The starting design is a 71-residue helical minibinder set against a nitroreductase family deazaflavin-dependent oxidoreductase from an unclassified Streptomyces. All structures and binding changes described here are computed, not measured.

Target sequence: MADMAAFRHGTATGRKVSRWSRWVQRVNNVAHVALYERTNGRLGKRMLGNQVGILTTRRPQGGDPYSVPLFTFPDGEDVVVVASYRGSVHHPRWYRNLLADPDAVLRVGGRVRPVRATVMEGDERAEWWQRIVDGFQGYAEYQRRTSRELPLVRLTPRPDAE

Starting design: MKSKSEALEELMAVLQELVDEADDERTARRFAGRIARRAEEALDAGVDPEDINELQEIHFELARENREAAR

This is the structural model for those sequences.
Amino acid sequence: MADMAAFRHGTATGRKVSRWSRWVQRVNNVAHVALYERTNGRLGKRMLGNQVGILTTRRPQGGDPYSVPLFTFPDGEDVVVVASYRGSVHHPRWYRNLLADPDAVLRVGGRVRPVRATVMEGDERAEWWQRIVDGFQGYAEYQRRTSRELPLVRLTPRPDAE
Amino acid sequence: MKSKSEALEELMAVLQELVDEADDERTARRFAGRIARRAEEALDAGVDPEDINELQEIHFELARENREAAR
């Protein structure tokens, strides 16, 4: 099987794998991969039309991986996710991790992709929020329970480079 | 009275709270009653029992792996 270097720019000669690239490989090798592959990435799709993905972020201190399952909302090659935490005054840990380091790894449908996170704002956020709540009314209920706007995060595929 | 989507979202929310908050098995056990109640509500709403089991399994496994990765 081609290693992660085969996916990366400038790796035709087998040059050094970056620390970021090694971290991505480590995430791909953890035990939860086998469980997710058993479902073939179908989790949630029968009921809601959207797959559950596994998002792995870096903890702010030391960069240790932190993984969470999320419903995913595809937009071409991008994926939108919602930082919902039962209307709590706290944002989810994965969201806070992304504020400190927007580089992450997303596993959806058997594919593992390095991604860069951006928080959606303005008209883009408003349009996507409406689209999401039309399909998932539970998010509208959470928004009513909190004074804080639930963040929407766009995950964009990135090349795995230093 | 809950739809499938509402029941499933509430189950996901308590499972994600478990992942964020359970630093050890003792803390994780405090979520057991809340998870069981949400799982039963999802069953009553018509969610496939295998989907409920898989959601629980993946969240428990990720919580464990997150704790181990921090060592």

The binder rests on its first and third helices. Helix 1 meets target Met47, Phe71, Tyr85 and Gly138, while helix 3 lies along the target helix bearing His32, Leu35 and Thr39. Both also reach the target strand around Tyr66 and Pro69.

## Design 1: E50S

Binder Glu50, in helix 3, has no lasting contact with the target. Versus the starting design, the E50S variant is probably the stronger binder. Ser50 only grazes target Arg46, which hardly explains the gain. This design becomes the running best.

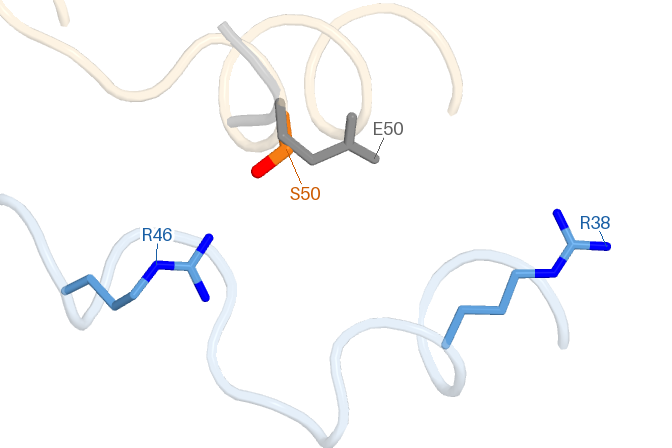
E50S near target Arg38 and Arg46, with the old side chain gray, the new one orange and target residues blue. Only one of the repeated predictions is pictured each time, with dashes for its possible hydrogen bonds; only those that persist from model to model count as bonds in the text.

## Design 2: E65N

Binder Glu65, in helix 3, lies against target Val30, Ala31 and His32, hydrogen bonding to the Ala31 and His32 backbone and the His32 side chain. With E65N, the binder is predicted to hold the target far more loosely. No reliable pose emerges, so the cause is uncertain, and Glu65 stays.

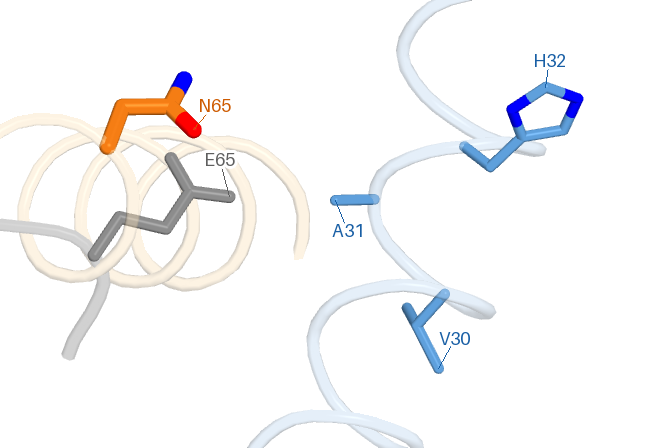
E65N with target Val30, Ala31 and His32.

## Design 3: A13L

Binder Ala13, in helix 1, touches target Tyr85. If A13L were made, binding would probably be about the same. Leu13 reaches target Phe71, Gly138 and Tyr139, but the binder shifts and its Gln16 loses a hydrogen bond to the target Pro69 backbone. Gains and losses may cancel, and the mutation is not kept.

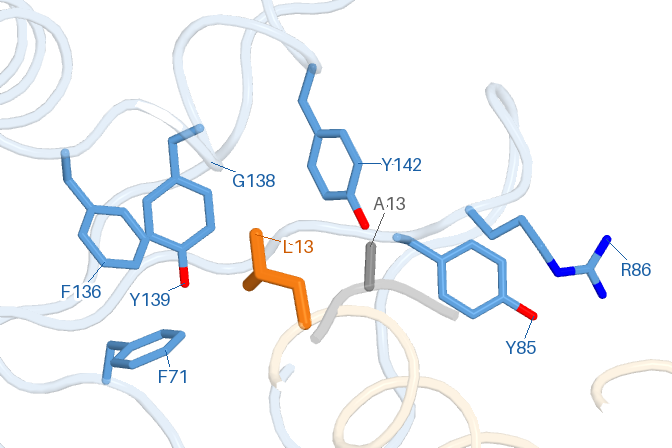
A13L among target Phe71, Tyr85, Arg86, Gly138 and Tyr139.

## Design 4: E61R

Binder Glu61, in helix 3, sits against target His32 and Leu35. Versus the running best, the E61R variant is probably the weaker binder. Arg61 merely brushes target Ile54, and the binder moves, gaining contacts with target Trp20 and Val24 but losing its Gln16 hydrogen bond. A longer, positive side chain may fit poorly here, and Glu61 stays.

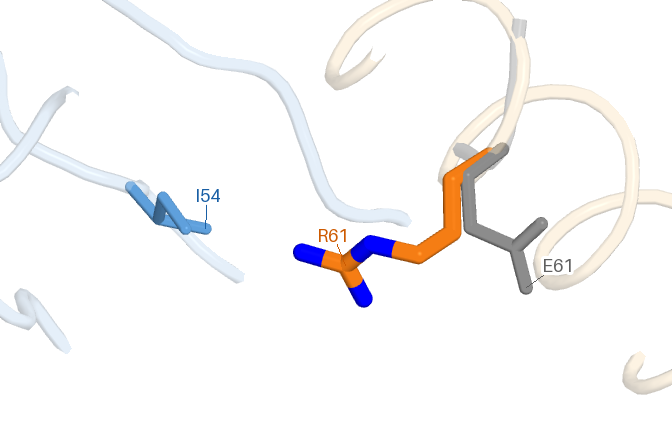
E61R near target Ile54, with the old binder overlaid on the new pose.

## Design 5: H59W

Binder His59, in helix 3, rests on target Pro69. For H59W, the prediction is much looser binding. The variant cannot be placed with confidence, possibly because the indole is too bulky to lie against the target strand. His59 is retained.

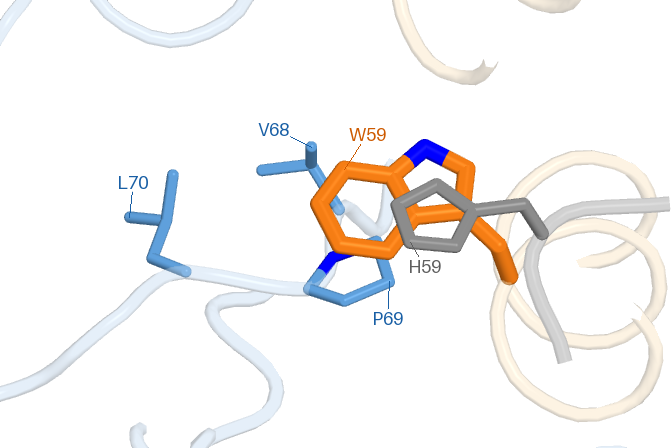
H59W laid onto the earlier pose, beside target Val68, Pro69 and Leu70.

## Design 6: L62Y

Binder Leu62, in helix 3, contacts target His32, Ile54, Ser67, Val68 and Pro69. If L62Y were made, binding would probably be compromised. Tyr62 loses target His32 and Val68, and the pose shifts, breaking other helix 3 contacts. The larger ring likely displaces the helix, and Leu62 stays.

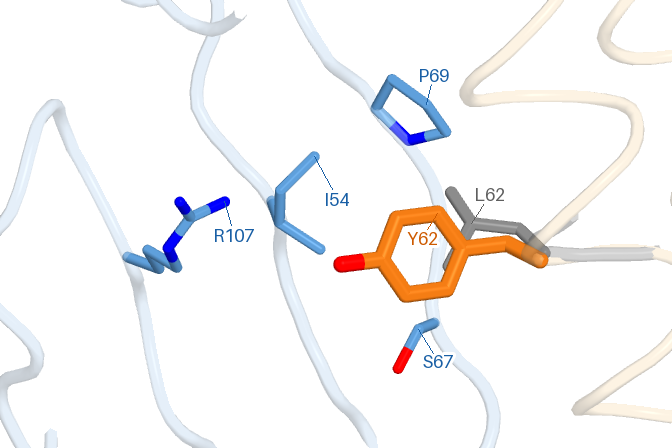
L62Y with target Ile54, Ser67 and Pro69, the old binder overlaid on the new pose.

## Design 7: E57D

Binder Glu57, in helix 3, leans on target Leu35. Versus the running best, the E57D variant is probably a far weaker binder. It has no dependable pose and is dropped. Since the charge is conserved, reach may matter: aspartate may be too short for target Leu35 or nearby Arg38.

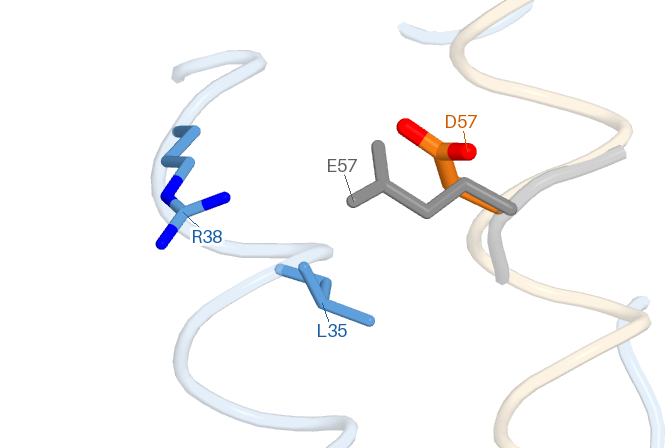
E57D laid onto the earlier pose, beside target Leu35 and Arg38.

## Design 8: E9R

Binder Glu9, in helix 1, contacts target Phe136 and hydrogen bonds to the backbone of target Gly138 and Tyr139. With E9R, binding is expected to be much looser. Arg9 keeps only the Phe136 contact. A carboxylate can accept hydrogen bonds from backbone amides at the start of a helix, whereas arginine cannot, which likely explains the loss. Glu9 stays.

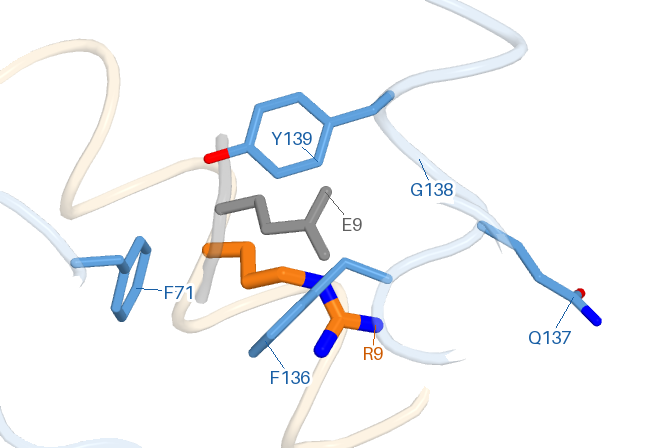
E9R beside target Phe136, Gln137, Gly138 and Tyr139.

## Design 9: K4M

Binder Lys4, early in helix 1, makes no persistent target contact. If K4M were made, binding would probably be essentially untouched. Met4 meets target Leu48, while binder Glu65 loses its hydrogen bond to the target His32 side chain. The new contact seems too peripheral to help, and the mutation is not kept.

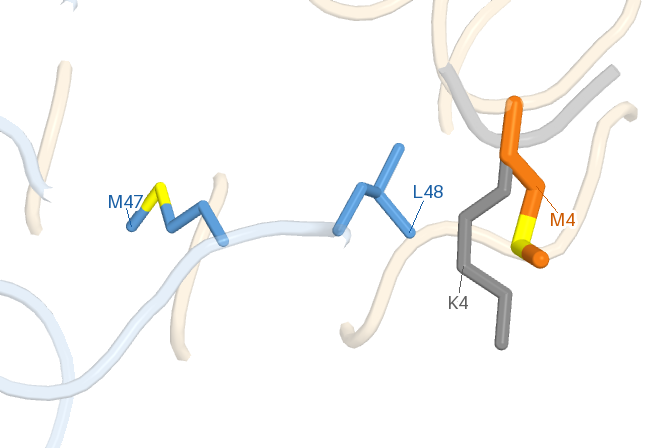
K4M with target Met47 and Leu48.

## Design 10: V47M

Binder Val47 lies in a loop and does not steadily engage the target. Versus the running best, the V47M variant is probably the weaker binder. The methionine finds no partner either, although binder Glu10 and Ser50 pick up target Arg86 and Arg42, respectively. The contacts do not explain the decline, and Val47 stays.

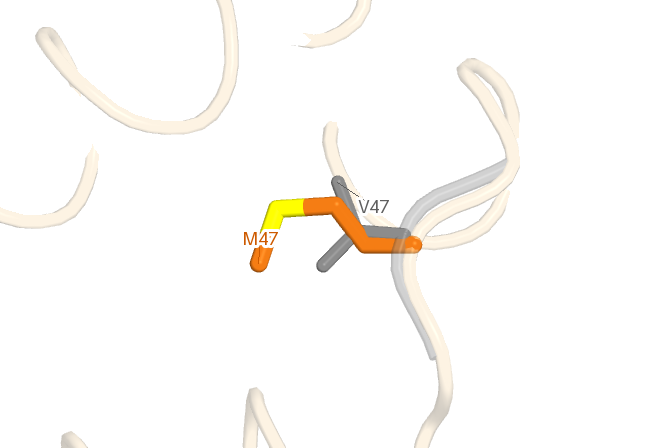
V47M with the old binder overlaid on the new pose and no target residue close enough to draw.

## Design 11: M12Y

Binder Met12, in helix 1, lies against target Leu70 and Phe71. With M12Y, the binder is predicted to hold the target far more tightly. Tyr12 still contacts Phe71 and now hydrogen bonds to its backbone. The rigid ring probably positions the hydroxyl at the strand edge while covering nonpolar surface. The running best becomes E50S+M12Y.

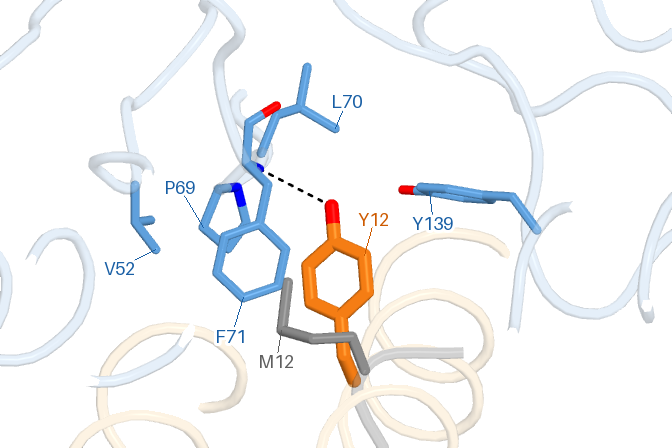
M12Y among target Val52, Pro69, Leu70, Phe71 and Tyr139.

## Design 12: Y12F

Y12F removes the hydroxyl of binder Tyr12, which bonds to the target Phe71 backbone. If it were made, binding would probably be severely compromised. Phe12 still rests on Phe71 but cannot form the hydrogen bond, suggesting that the hydroxyl supplies much of tyrosine's advantage. Tyr12 stays.

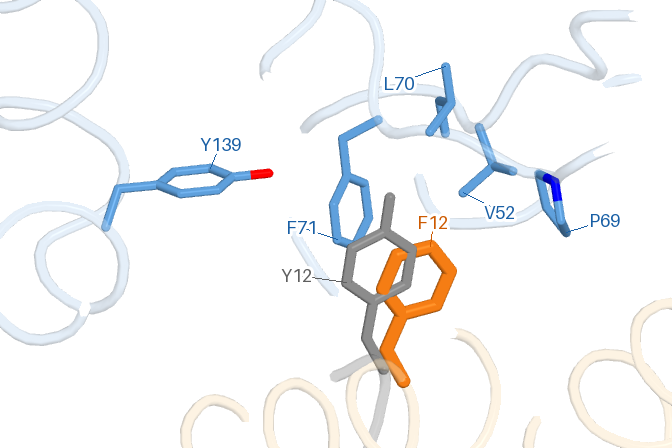
Y12F among target Val52, Pro69, Leu70, Phe71 and Tyr139.

## Design 13: Q16L

Binder Gln16, in helix 1, hydrogen bonds to the target Pro69 backbone and touches target Tyr85. Versus the running best, the Q16L variant is probably much the weaker binder. Leu16 keeps only Tyr85, and the pose shifts, costing helix 3 some of its strand contacts. The amide likely helps hold the binder in register, and Gln16 is retained.

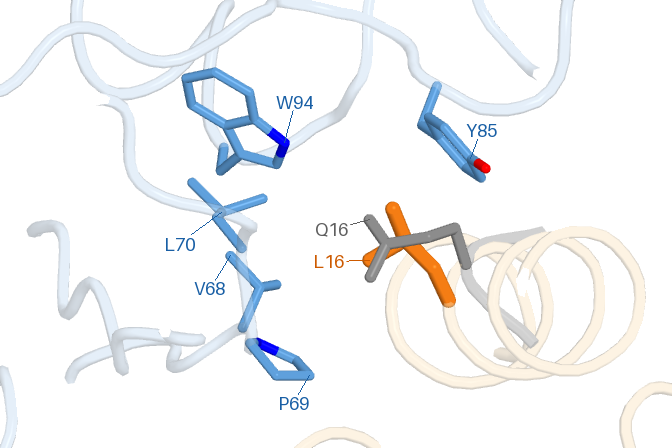
Q16L with target Val68, Pro69, Leu70, Tyr85 and Trp94.

## Design 14: E54A

Binder Glu54, in helix 3, forms a salt bridge with target Arg42 and touches target Leu43. For E54A, the prediction is tighter binding. Ala54 nestles against target Thr39, Arg42 and Leu43, while binder Ser50 and Ile58 gain target Arg42 and Leu35, respectively. A closer fit between the helices apparently outweighs the salt bridge. The running best becomes E50S+M12Y+E54A.

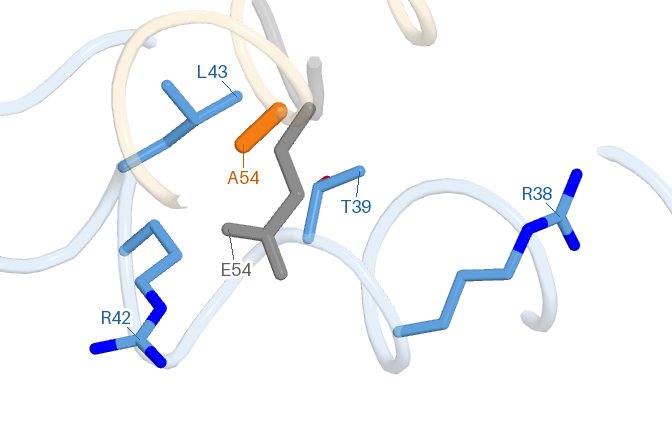
E54A facing target Arg38, Thr39, Arg42 and Leu43.

## Design 15: Y12F

In this background, binder Tyr12 still contacts target Phe71 and bonds to its backbone. If Y12F were made here, binding would probably be greatly weakened. Phe12 touches target Val52, Pro69, Leu70 and Phe71, yet this broader packing seems unable to replace the hydrogen bond. Binder Glu9 also loses its bonds to the target backbone. Tyr12 stays.

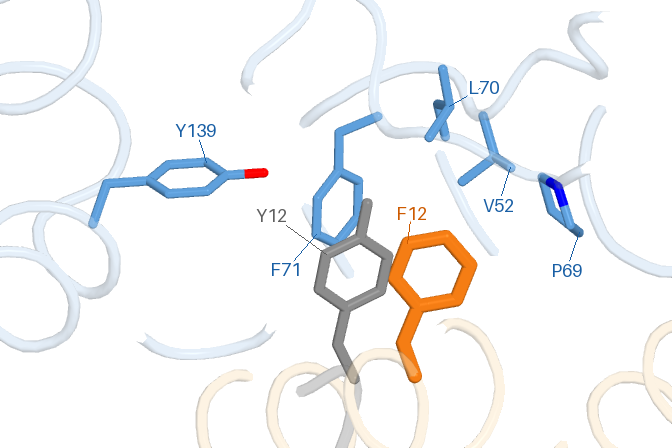
Y12F with target Val52, Pro69, Leu70, Phe71 and Tyr139.

## Design 16: E65R

Binder Glu65 now only skims target Asn29, His32 and Ser67. Versus the running best, the E65R variant is probably about as good a binder. Arg65 lightly touches target Val30 and His32 and is not kept. The contrast with E65N may reflect the background, since Glu65 no longer has its earlier hydrogen bonds to lose.

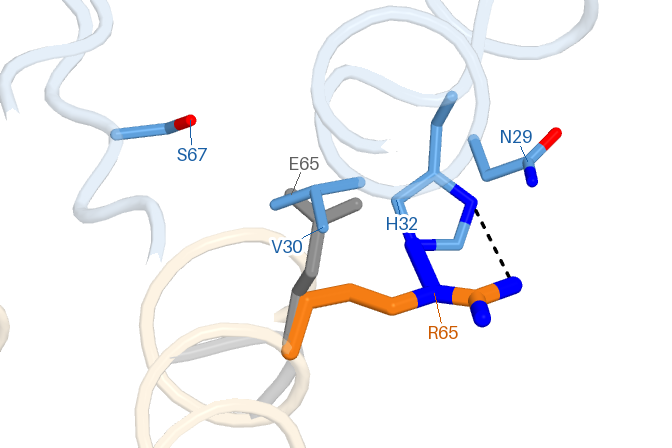
E65R near target Asn29, Val30, His32 and Ser67.

## Design 17: A13L

Binder Ala13 now makes only glancing contact with target Tyr85 and Arg86. With A13L, the design is predicted to bind much like the running best. Leu13 settles on Arg86, while contact with Tyr85 passes from binder Gln16 to Glu21. The site again appears to accept leucine without benefit, and Ala13 stays.

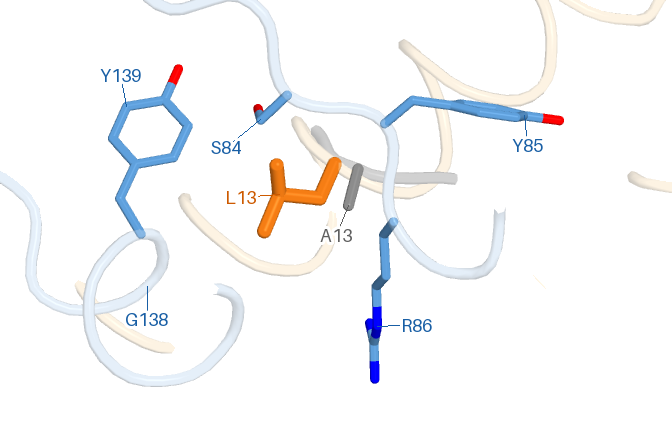
A13L near target Ser84, Tyr85, Arg86, Gly138 and Tyr139.

## Design 18: L62V

Binder Leu62 now contacts target Leu35, Ile54, Ser67, Val68 and Pro69. If L62V were made, binding would probably be little changed. Val62 retains only Ser67 and Pro69. Taken with L62Y, this suggests that the site tolerates a smaller aliphatic residue better than a large aromatic one. Leu62 is retained.

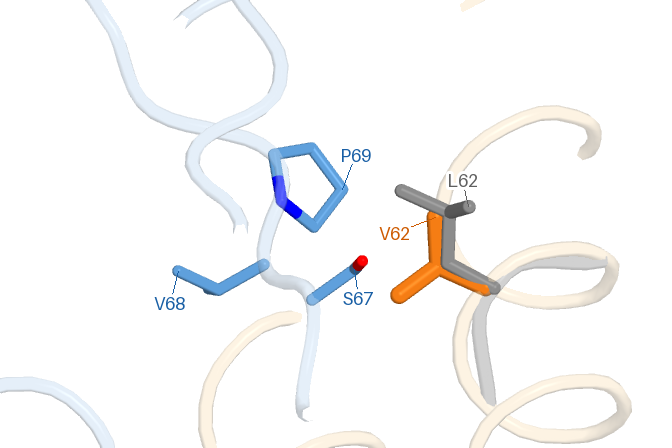
L62V with target Ser67, Val68 and Pro69, the old binder overlaid on the new pose.

## Design 19: I58Q

Binder Ile58, in helix 3, sits among target Leu35, Leu43, Ile54 and Pro69. Versus the running best, the I58Q variant is probably a far weaker binder. Gln58 keeps only Pro69, and the pose shifts, parting binder Ala54 from target Thr39 and Leu43. A polar amide likely suits this hydrophobic patch poorly, and Ile58 stays.

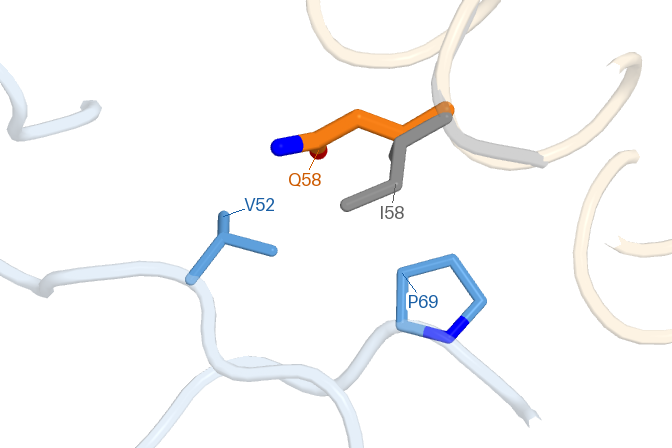
I58Q with target Val52 and Pro69, the old binder overlaid on the new pose.

## What the predictions favor

The best design overall is E50S+M12Y+E54A, which has a confidently modelled interface and is predicted to bind far better than the starting design.

Final design: MKSKSEALEELYAVLQELVDEADDERTARRFAGRIARRAEEALDAGVDPSDINALQEIHFELARENREAAR

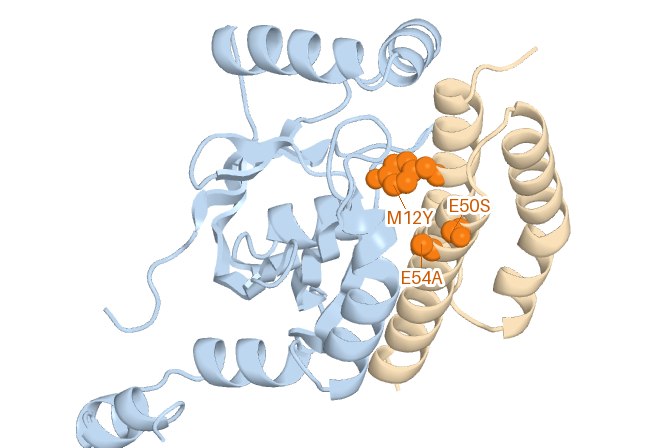
The final complex, with the target pale blue, the binder pale orange and the side chains from E50S+M12Y+E54A as orange spheres.

On binder helix 1, the predictions favor side chains that hydrogen bond to the target backbone: glutamate at position 9 near target Gly138, tyrosine at 12 for target Phe71, and glutamine at 16 for target Pro69. Packing alone does not appear to replace these bonds, and added hydrophobic bulk at 4 or 13 brings no predicted gain.

On binder helix 3, they favor a close, largely nonpolar fit: alanine at 54 against the target helix, isoleucine at 58 in the hydrophobic patch, and leucine or valine at 62 over the strand. Around these, they favor serine at 50 and keeping Glu57, His59 and Glu61, along with Val47 in the loop.

The predictions disfavor large aromatics at binder positions 59 and 62, arginine at 9 or 61, a polar amide at 58, a shorter acid at 57 and, in the background tested, asparagine at 65.